The target is the sulfur carrier subunit of molybdopterin synthase, from a bacterium of the Terrabacteria group. The site is a largely helical surface, joined by one strand residue and an acidic loop, and the binder is a nanobody (VHH).

Target sequence: MVTLRLFASVREIAGQNQIDFHAQTVGEVIQLAVEKFGTDFASILPVCRIWVNGNPAHEDDEVFDGDEVAILPPVSGGA

Starting nanobody: QVQLQESGGGLVQAGGSLRLSCAASGNTSILVNMGWYRQAPGKEREFVAAISRGGNTLYADSVKGRFTISRDNAKNTVYLQMNSLKPEDTAVYYCASLLYGYWGQGTQVTVSS

Predicted starting complex, target first:
């Protein structure tokens, strides 16, 4: 199982701070999250960054059991 | 760097069809989950459809059953077949990666009643 961590506005839209998925790539984690959390979540993703275990990642990167994927919205003080 | 270019927009009467294309160039190996978004005047951008590299799809409820997203990985192109178009489908349609904010410039779709 891979843990997806959700922060700030992403967490607020999803309604939770983490979720576990069975996935083999970052891209699969994102696909499952979009299916789970719906269109508001899908709308903000293009402005977010993805980390795996604290390092920048790409969607084609592999993930393994125990990995932590983080979705990080832009840091902004705006309204 | 990745570049996305949409084409296929235009004016169509209600009930009609259009097919949008999104050609990707550059470092396309990072383009795994691709999607279409749309923005009507005075409205927020909304999600339309997404497709994974493996062909798994997701649709917004407002387009499910009428729109079909597909991709040709060998050509690095994503398509949106839009059938049974309604005036409320009028918007600028954007091809995008679901992550990292790679966006096309948009193509206008106008559905007249």
């Amino acid at each position: 199982m891979v843990t997806l961590r959700l922060f700030a506005s992403v967490r607020e839209i999803a309604g939770q701070n983490q979720i576990d998925f069975h996935a083999q790539t970052v891209g699969e984690v994102i696909q499952l999250a979009v299916e789970k959390f719906g269109t508001d979540f899908a709308s903000i993703l293009p402005v977010c960054r993805i980390w795996v275990n604290g390092n920048p990642a790409h969607e084609d990167d592999e993930v393994f059991d125990g990995d932590e994927v983080a979705i990080l919205p832009p840091v902004s003080g705006g309204a | 760097q990745v570049q996305l270019q949409e084409s296929g927009g235009g004016l169509v009467q209600a009930g009609g069809s259009l097919r949008l294309s999104c050609a990707a160039s550059g470092n396309t190996s990072i383009l795994v989950n691709m999607g279409w978004y749309r923005q009507a005047p005075g409205k927020e951008r909304e999600f339309v459809a997404a497709i994974s590299r493996g062909g798994n799809t997701l649709y917004a409820d407002s387009v499910k059953g009428r729109f079909t997203i597909s991709r040709d990985n060998a050509k690095n192109t994503v398509y949106l077949q839009m059938n049974s178009l309604k005036p409320e489908d009028t918007a600028v349609y954007y091809c995008a990666s679901l992550l990292y904010g790679y966006w096309g410039q948009g193509t206008q779709v106008t559905v007249s009643s």

All structures and binding outcomes here come from computation, and none from experiment. Residues are numbered sequentially along each chain, not by an antibody scheme. Each variant is made from the running best, initially the starting nanobody, and compared with it.

What happens when S52R puts a long, positive side chain into the binder's CDR2?

Prediction: The replacement is predicted to be deleterious. Serine rests against target Q31, whereas the arginine variant cannot be placed reliably on the target. Space may be limited here, though no modelled contact confirms that. S52 stays.

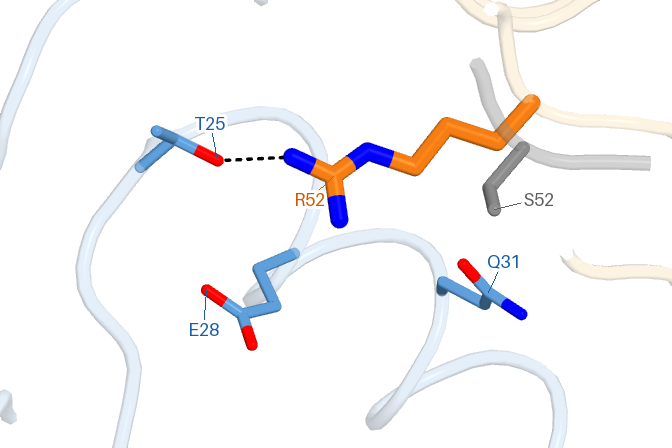
S52R beside target T25, E28 and Q31, with the old side chain gray, the new one orange and target residues blue. Here and below, any dashes link polar atoms that lie close in one sampled model; only those that persist from model to model count as bonds in the text.

How does the binder fare with two larger hydrophobic residues in CDR3, S97I and L99F?

Prediction: The pair is predicted to destabilize the complex and is dropped. S97 only grazes target P46, but L99 nestles among target I30, L45, I50 and E59. The variant has no dependable binding mode. A rigid ring might fit that mostly nonpolar patch poorly, but this variant alone cannot separate the replacements.

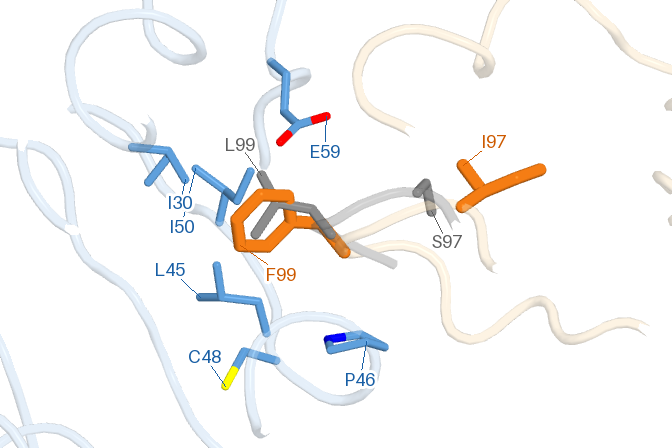
S97I and L99F with target I30, L45, P46, I50 and E59.

What follows from combining N33I in CDR1 with L58N in CDR2?

Prediction: A deleterious effect is predicted, so neither is kept. N33 hydrogen bonds to target E59 and to the backbone of target G27, while L58 lies against target V34. The variant's position on the target is uncertain. Isoleucine's side chain cannot form those hydrogen bonds, and asparagine is a poor partner for valine, so either replacement could be responsible.

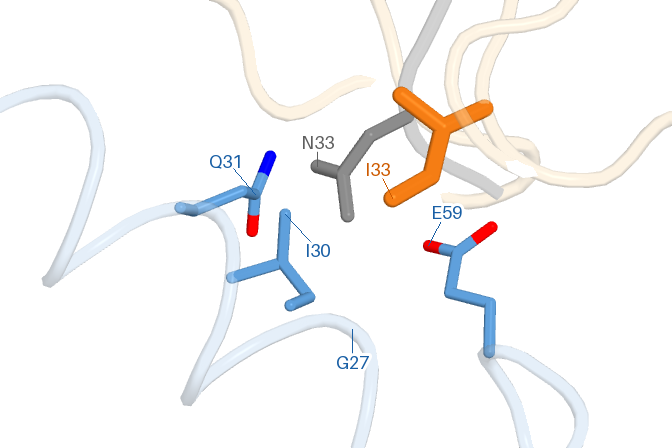
N33I with target G27, I30, Q31 and E59.

What does S97I do on its own?

Prediction: It is predicted to be neutral, and S97 is kept. A marginal contact with target P46 gives way to an equally marginal one with E59. This points to L99F, alone or in combination, as the likely problem in the earlier CDR3 pair.

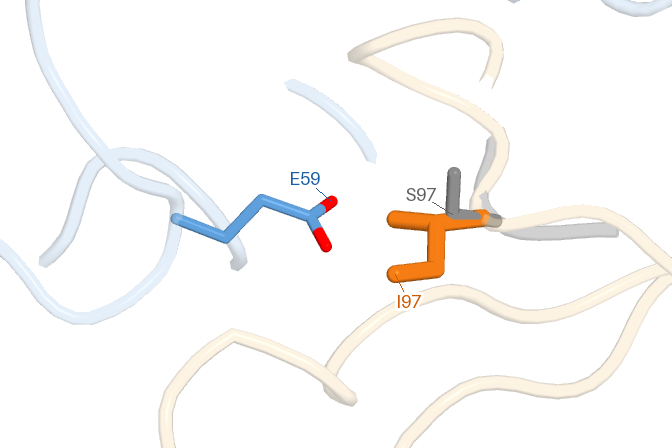
S97I with target E59.

What is the effect of L58I, which moves the side chain's branch closer to the backbone?

Prediction: Little change in stability is predicted. Leucine touches target V34, and isoleucine reaches both V34 and Q31. Elsewhere, binder R53 gains a salt bridge with target D60. The contacts do not explain why these additions bring no advantage, and the starting nanobody remains the running best.

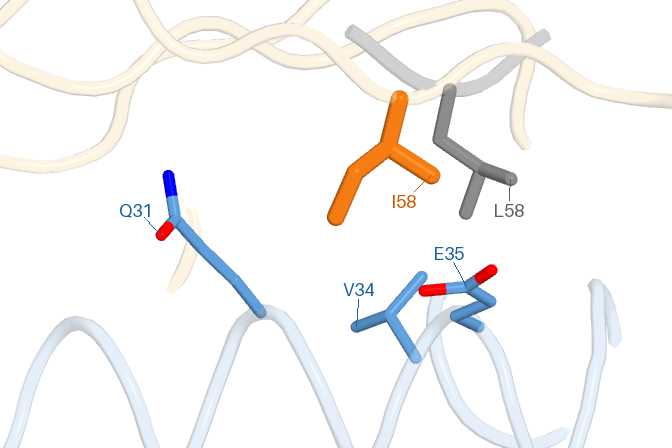
L58I with target Q31, V34 and E35.

How does the complex respond when S29G removes a small side chain from CDR1?

Prediction: The replacement is predicted to be neutral and is not adopted. Serine only brushes target D60, and glycine makes no lasting contact with the target. There is probably little to lose at this edge of the interface.

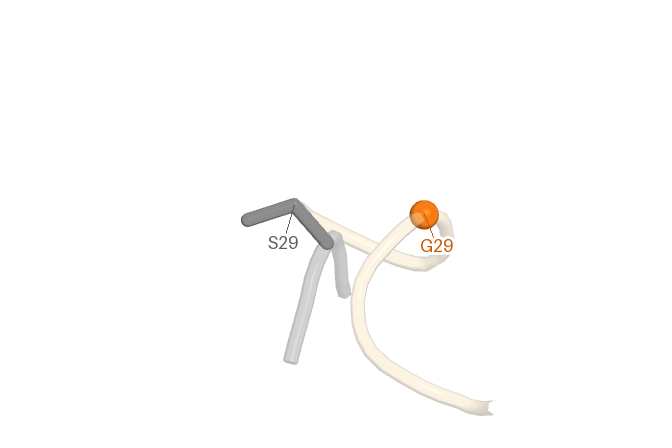
S29G, with no target residue near enough to be drawn.

What happens when L58F places an aromatic ring in CDR2?

Prediction: L58F is predicted to stabilize the complex, and this variant becomes the running best. Leucine meets only target V34, while phenylalanine also covers E35 and G38. Glycine has no side chain, so it plausibly leaves an open surface at the end of the helix on which a broad, flat ring can lie.

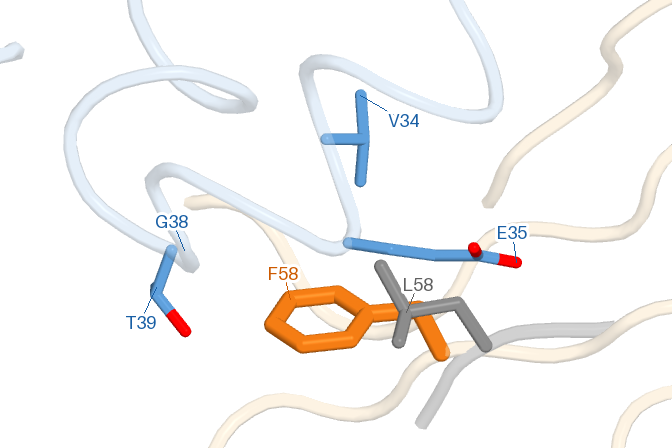
L58F with target V34, E35, G38 and T39.

What does the smaller, partly polar threonine of F58T do at the same position?

Prediction: The predicted effect is roughly neutral, and F58 stays. Threonine keeps the contact with target V34 but gives up E35 and G38. Its methyl group may serve V34 adequately, although the contacts do not explain why it keeps pace with phenylalanine when leucine does not.

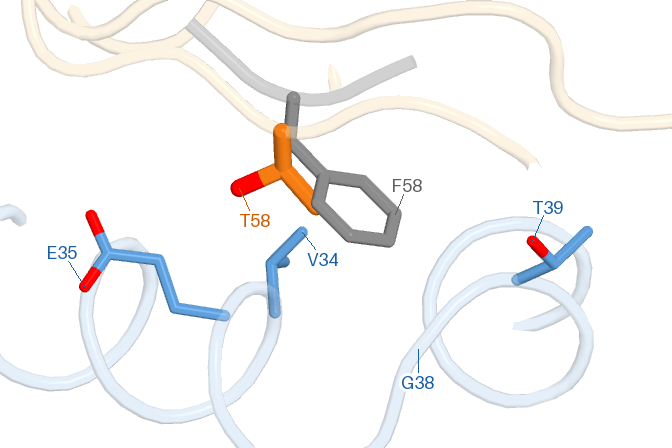
F58T with target V34, E35, G38 and T39.

And what of F58A, which leaves a single methyl group there?

Prediction: This replacement is predicted to be deleterious and is discarded. Where the ring covers target V34, E35 and G38, alanine just skims V34 and E35. Taken with the threonine result, this suggests that position 58 needs at least enough bulk to sit firmly against V34.

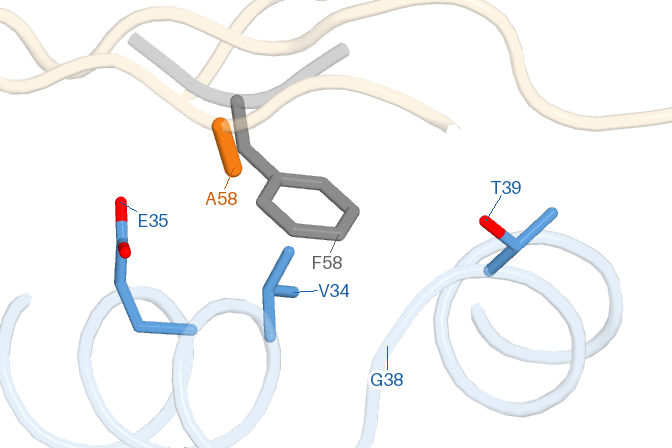
F58A with target V34, E35, G38 and T39.

How does an aromatic ring fare in CDR3, as L98F?

Prediction: It is predicted to destabilize the complex, so L98 remains. In the running best, leucine leans on target L45, and phenylalanine extends that contact to target I30 and V34. The wider contact does not account for the result. One possibility is that fitting the ring strains the loop or crowds its neighbours.

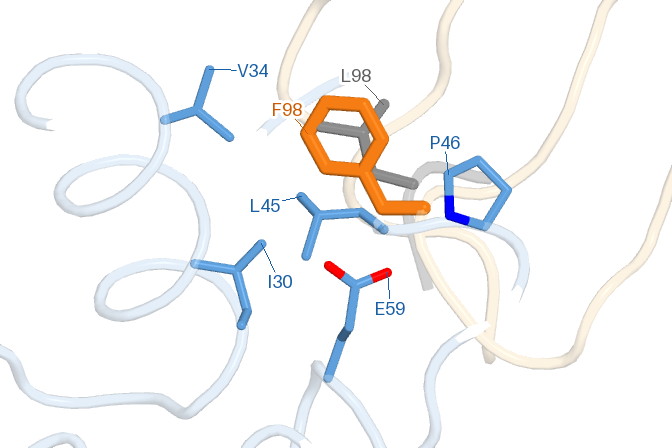
L98F with target I30, V34, L45, P46 and E59.

What comes of making S52N and F58I together in CDR2?

Prediction: The combination is predicted to be deleterious, and the running best is unchanged. S52 hydrogen bonds to target Q31 in that design, whereas asparagine touches Q31 without the bond. Isoleucine contacts target Q31, V34 and E35 but misses G38, and binder N56 gains a backbone hydrogen bond to Q31. Losing the serine bond, the ring or both may outweigh that gain.

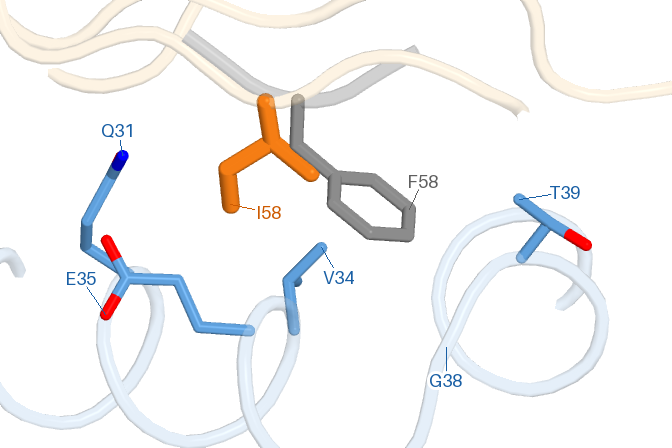
F58I with target Q31, V34, E35 and G38.

What happens when L98Q and Y100N bring two amide side chains into CDR3?

Prediction: The pair is predicted to destabilize the complex severely and is rejected. L98 lies against target L45, while Y100 makes only glancing contact with target A57 and H58 in the running best. No reliable arrangement emerges for the variant. A polar glutamine beside L45 is a plausible cause, but its effect is not isolated.

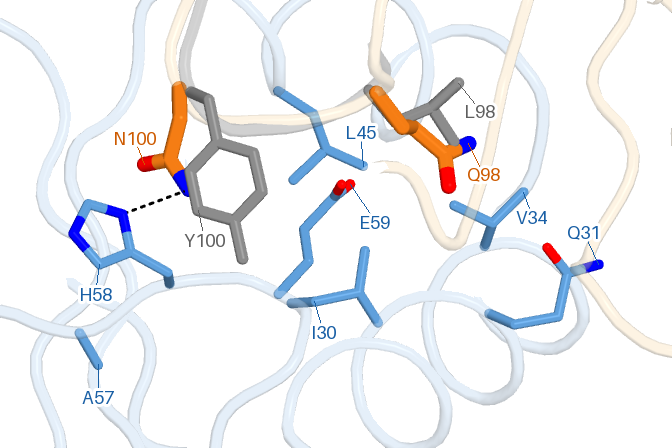
L98Q and Y100N with target residues including L45, A57 and H58.

What does I30T do in the binder's CDR1?

Prediction: It is predicted to make little difference and is not carried forward. Binder I30 is at the limit of contact with target E59 and D60, and threonine grazes only E59. Both side chains seem too short to engage this acidic loop to much effect.

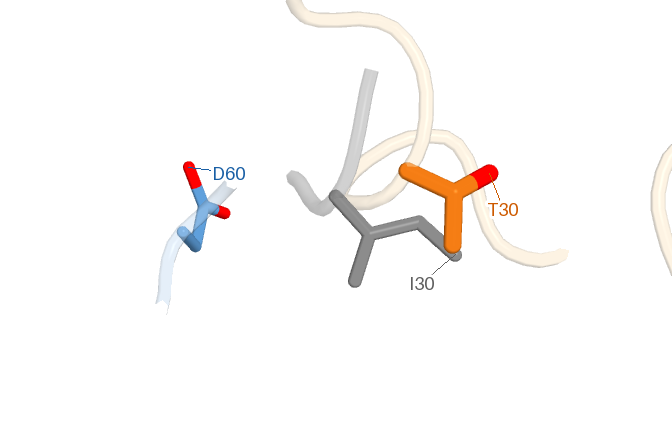
Binder I30T with target D60.

How does I30H in CDR1 fare alongside L99N in CDR3?

Prediction: Together they are predicted to be deleterious, and neither is kept. Histidine turns a faint contact into a hydrogen bond with target D60, and binder V32 gains a backbone hydrogen bond to target E59. Asparagine at 99, however, retains only target I50 and E59, losing target I30 and L45. A polar amide in that nonpolar patch probably costs more than the new bonds provide, though the two replacements are not tested separately.

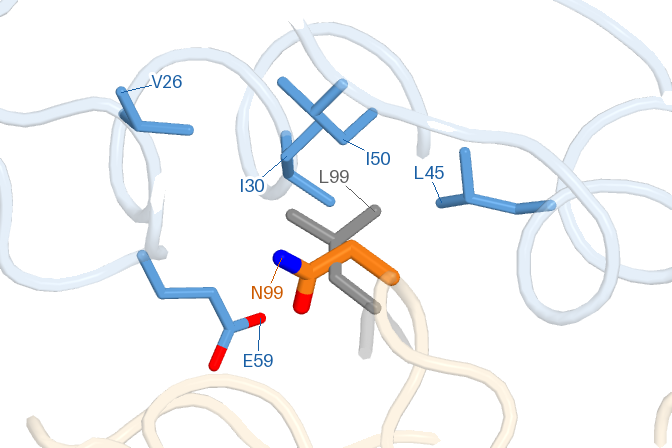
L99N with target V26, I30, L45, I50 and E59.

What results from N33D in CDR1 together with F58Y in CDR2?

Prediction: A strongly deleterious effect is predicted, so N33 and F58 stay. N33 hydrogen bonds to target E59 and the G27 backbone, and F58 covers target V34, E35 and G38. The variant cannot be positioned with confidence. Aspartate would remove a hydrogen bond donor and put a negative charge beside E59, which is a likely explanation, although tyrosine's hydroxyl may also contribute.

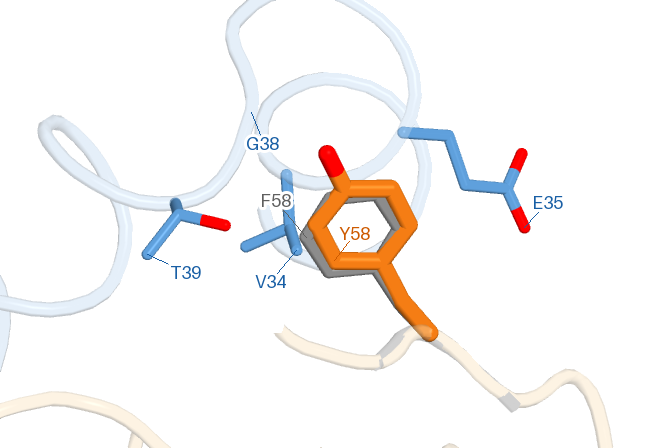
F58Y, laid onto the earlier design's pose, with target V34, E35, G38 and T39.

What if two serines become glutamines, through S52Q in CDR2 and S97Q in CDR3?

Prediction: The variant is predicted to destabilize the complex greatly and is set aside. S52 touches and hydrogen bonds to target Q31, while S97 hardly reaches target P46. Neither glutamine has contacts that can be trusted. Every variant with a larger residue at 52 has fared worse, which suggests a snug fit there, but S97Q may share the blame.

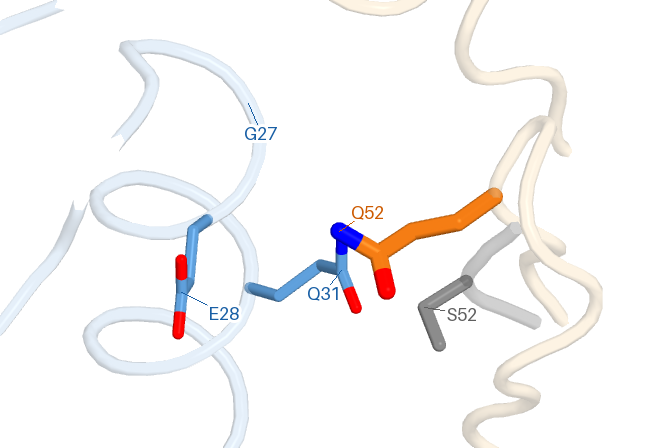
S52Q with target G27, E28 and Q31.

What is the effect of L99V, which shortens this CDR3 side chain by one carbon?

Prediction: The replacement is predicted to be beneficial, and it joins L58F in the running best. Valine keeps leucine's contacts with target I30, I50 and E59 and lets go of L45. The contacts alone do not explain the gain. A compact side chain that is still hydrophobic may settle more easily into the patch, which would agree with the poorer results of the variants carrying phenylalanine or asparagine here.

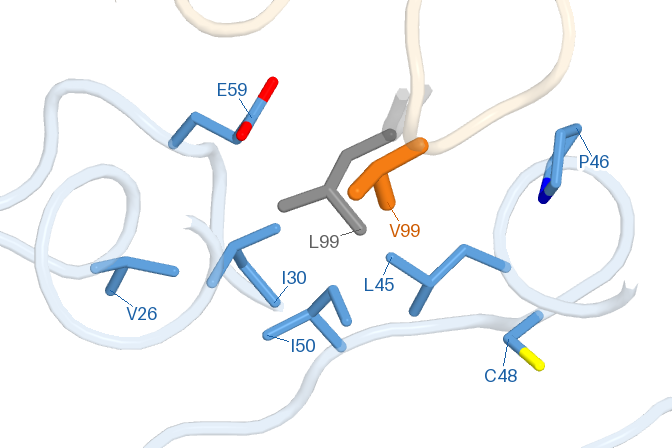
L99V with target residues including I30, L45, I50 and E59.

What happens when I30R in CDR1 is paired with Y100G in CDR3?

Prediction: The pair is predicted to stabilize the complex, and both enter the running best. Binder I30 only brushes target E59, whereas arginine lies against target H58 and forms a salt bridge with D60. Y100 has slight contacts with target P46, C48 and A57, and glycine has none that persist. The backbone hydrogen bond between binder G101 and target P46 is also lost. A long, positive side chain suits the acidic loop, and glycine may let CDR3 relax, but the gain cannot be assigned to either alone.

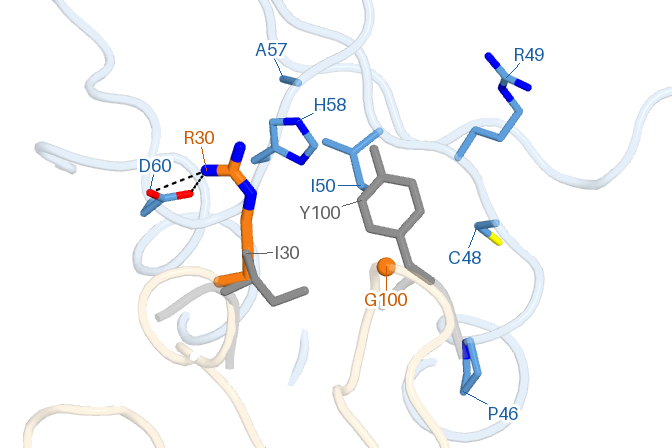
I30R and Y100G with target residues including P46, C48, A57, H58 and D60.

The best design overall carries I30R, L58F, L99V and Y100G. It is predicted to form a far more favorable complex than the starting nanobody, with moderate confidence in the modelled interface.

Final nanobody: QVQLQESGGGLVQAGGSLRLSCAASGNTSRLVNMGWYRQAPGKEREFVAAISRGGNTFYADSVKGRFTISRDNAKNTVYLQMNSLKPEDTAVYYCASLVGGYWGQGTQVTVSS

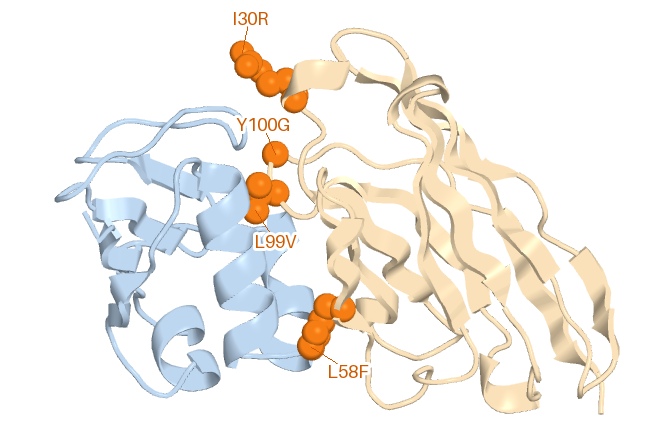
The whole final complex, with the target pale blue, the binder pale orange and the side chains that differ from the start as orange spheres.

Against this target, the predictions favor a compact hydrophobic residue at binder position 99, where valine in the final model meets target I30, L45, I50 and E59, with leucine retained at 98. At 58 they favor enough bulk to rest on target V34. Phenylalanine also spans E35 and G38, though threonine does about as well. The binder's framework residues Y37, F47 and W103, which are never varied, cover target T39, A42, S43 and P46.

On the polar side, the predictions favor asparagine at binder position 33 for its hydrogen bonds to target G27 and E59, and a small serine at 52 for target Q31. Binder V32 lies along the acidic loop, and arginine at 30 reaches target H58 and D60, although its benefit is seen only together with glycine at 100. The replacements tried alone at 29 and 97 matter little.

The predictions disfavor larger side chains at binder position 52, alanine at 58 and phenylalanine at 98. On the less direct evidence of paired replacements, they also disfavor a hydrophobic or acidic residue at 33, polar amides at 98 or 99, and an aromatic ring at 99.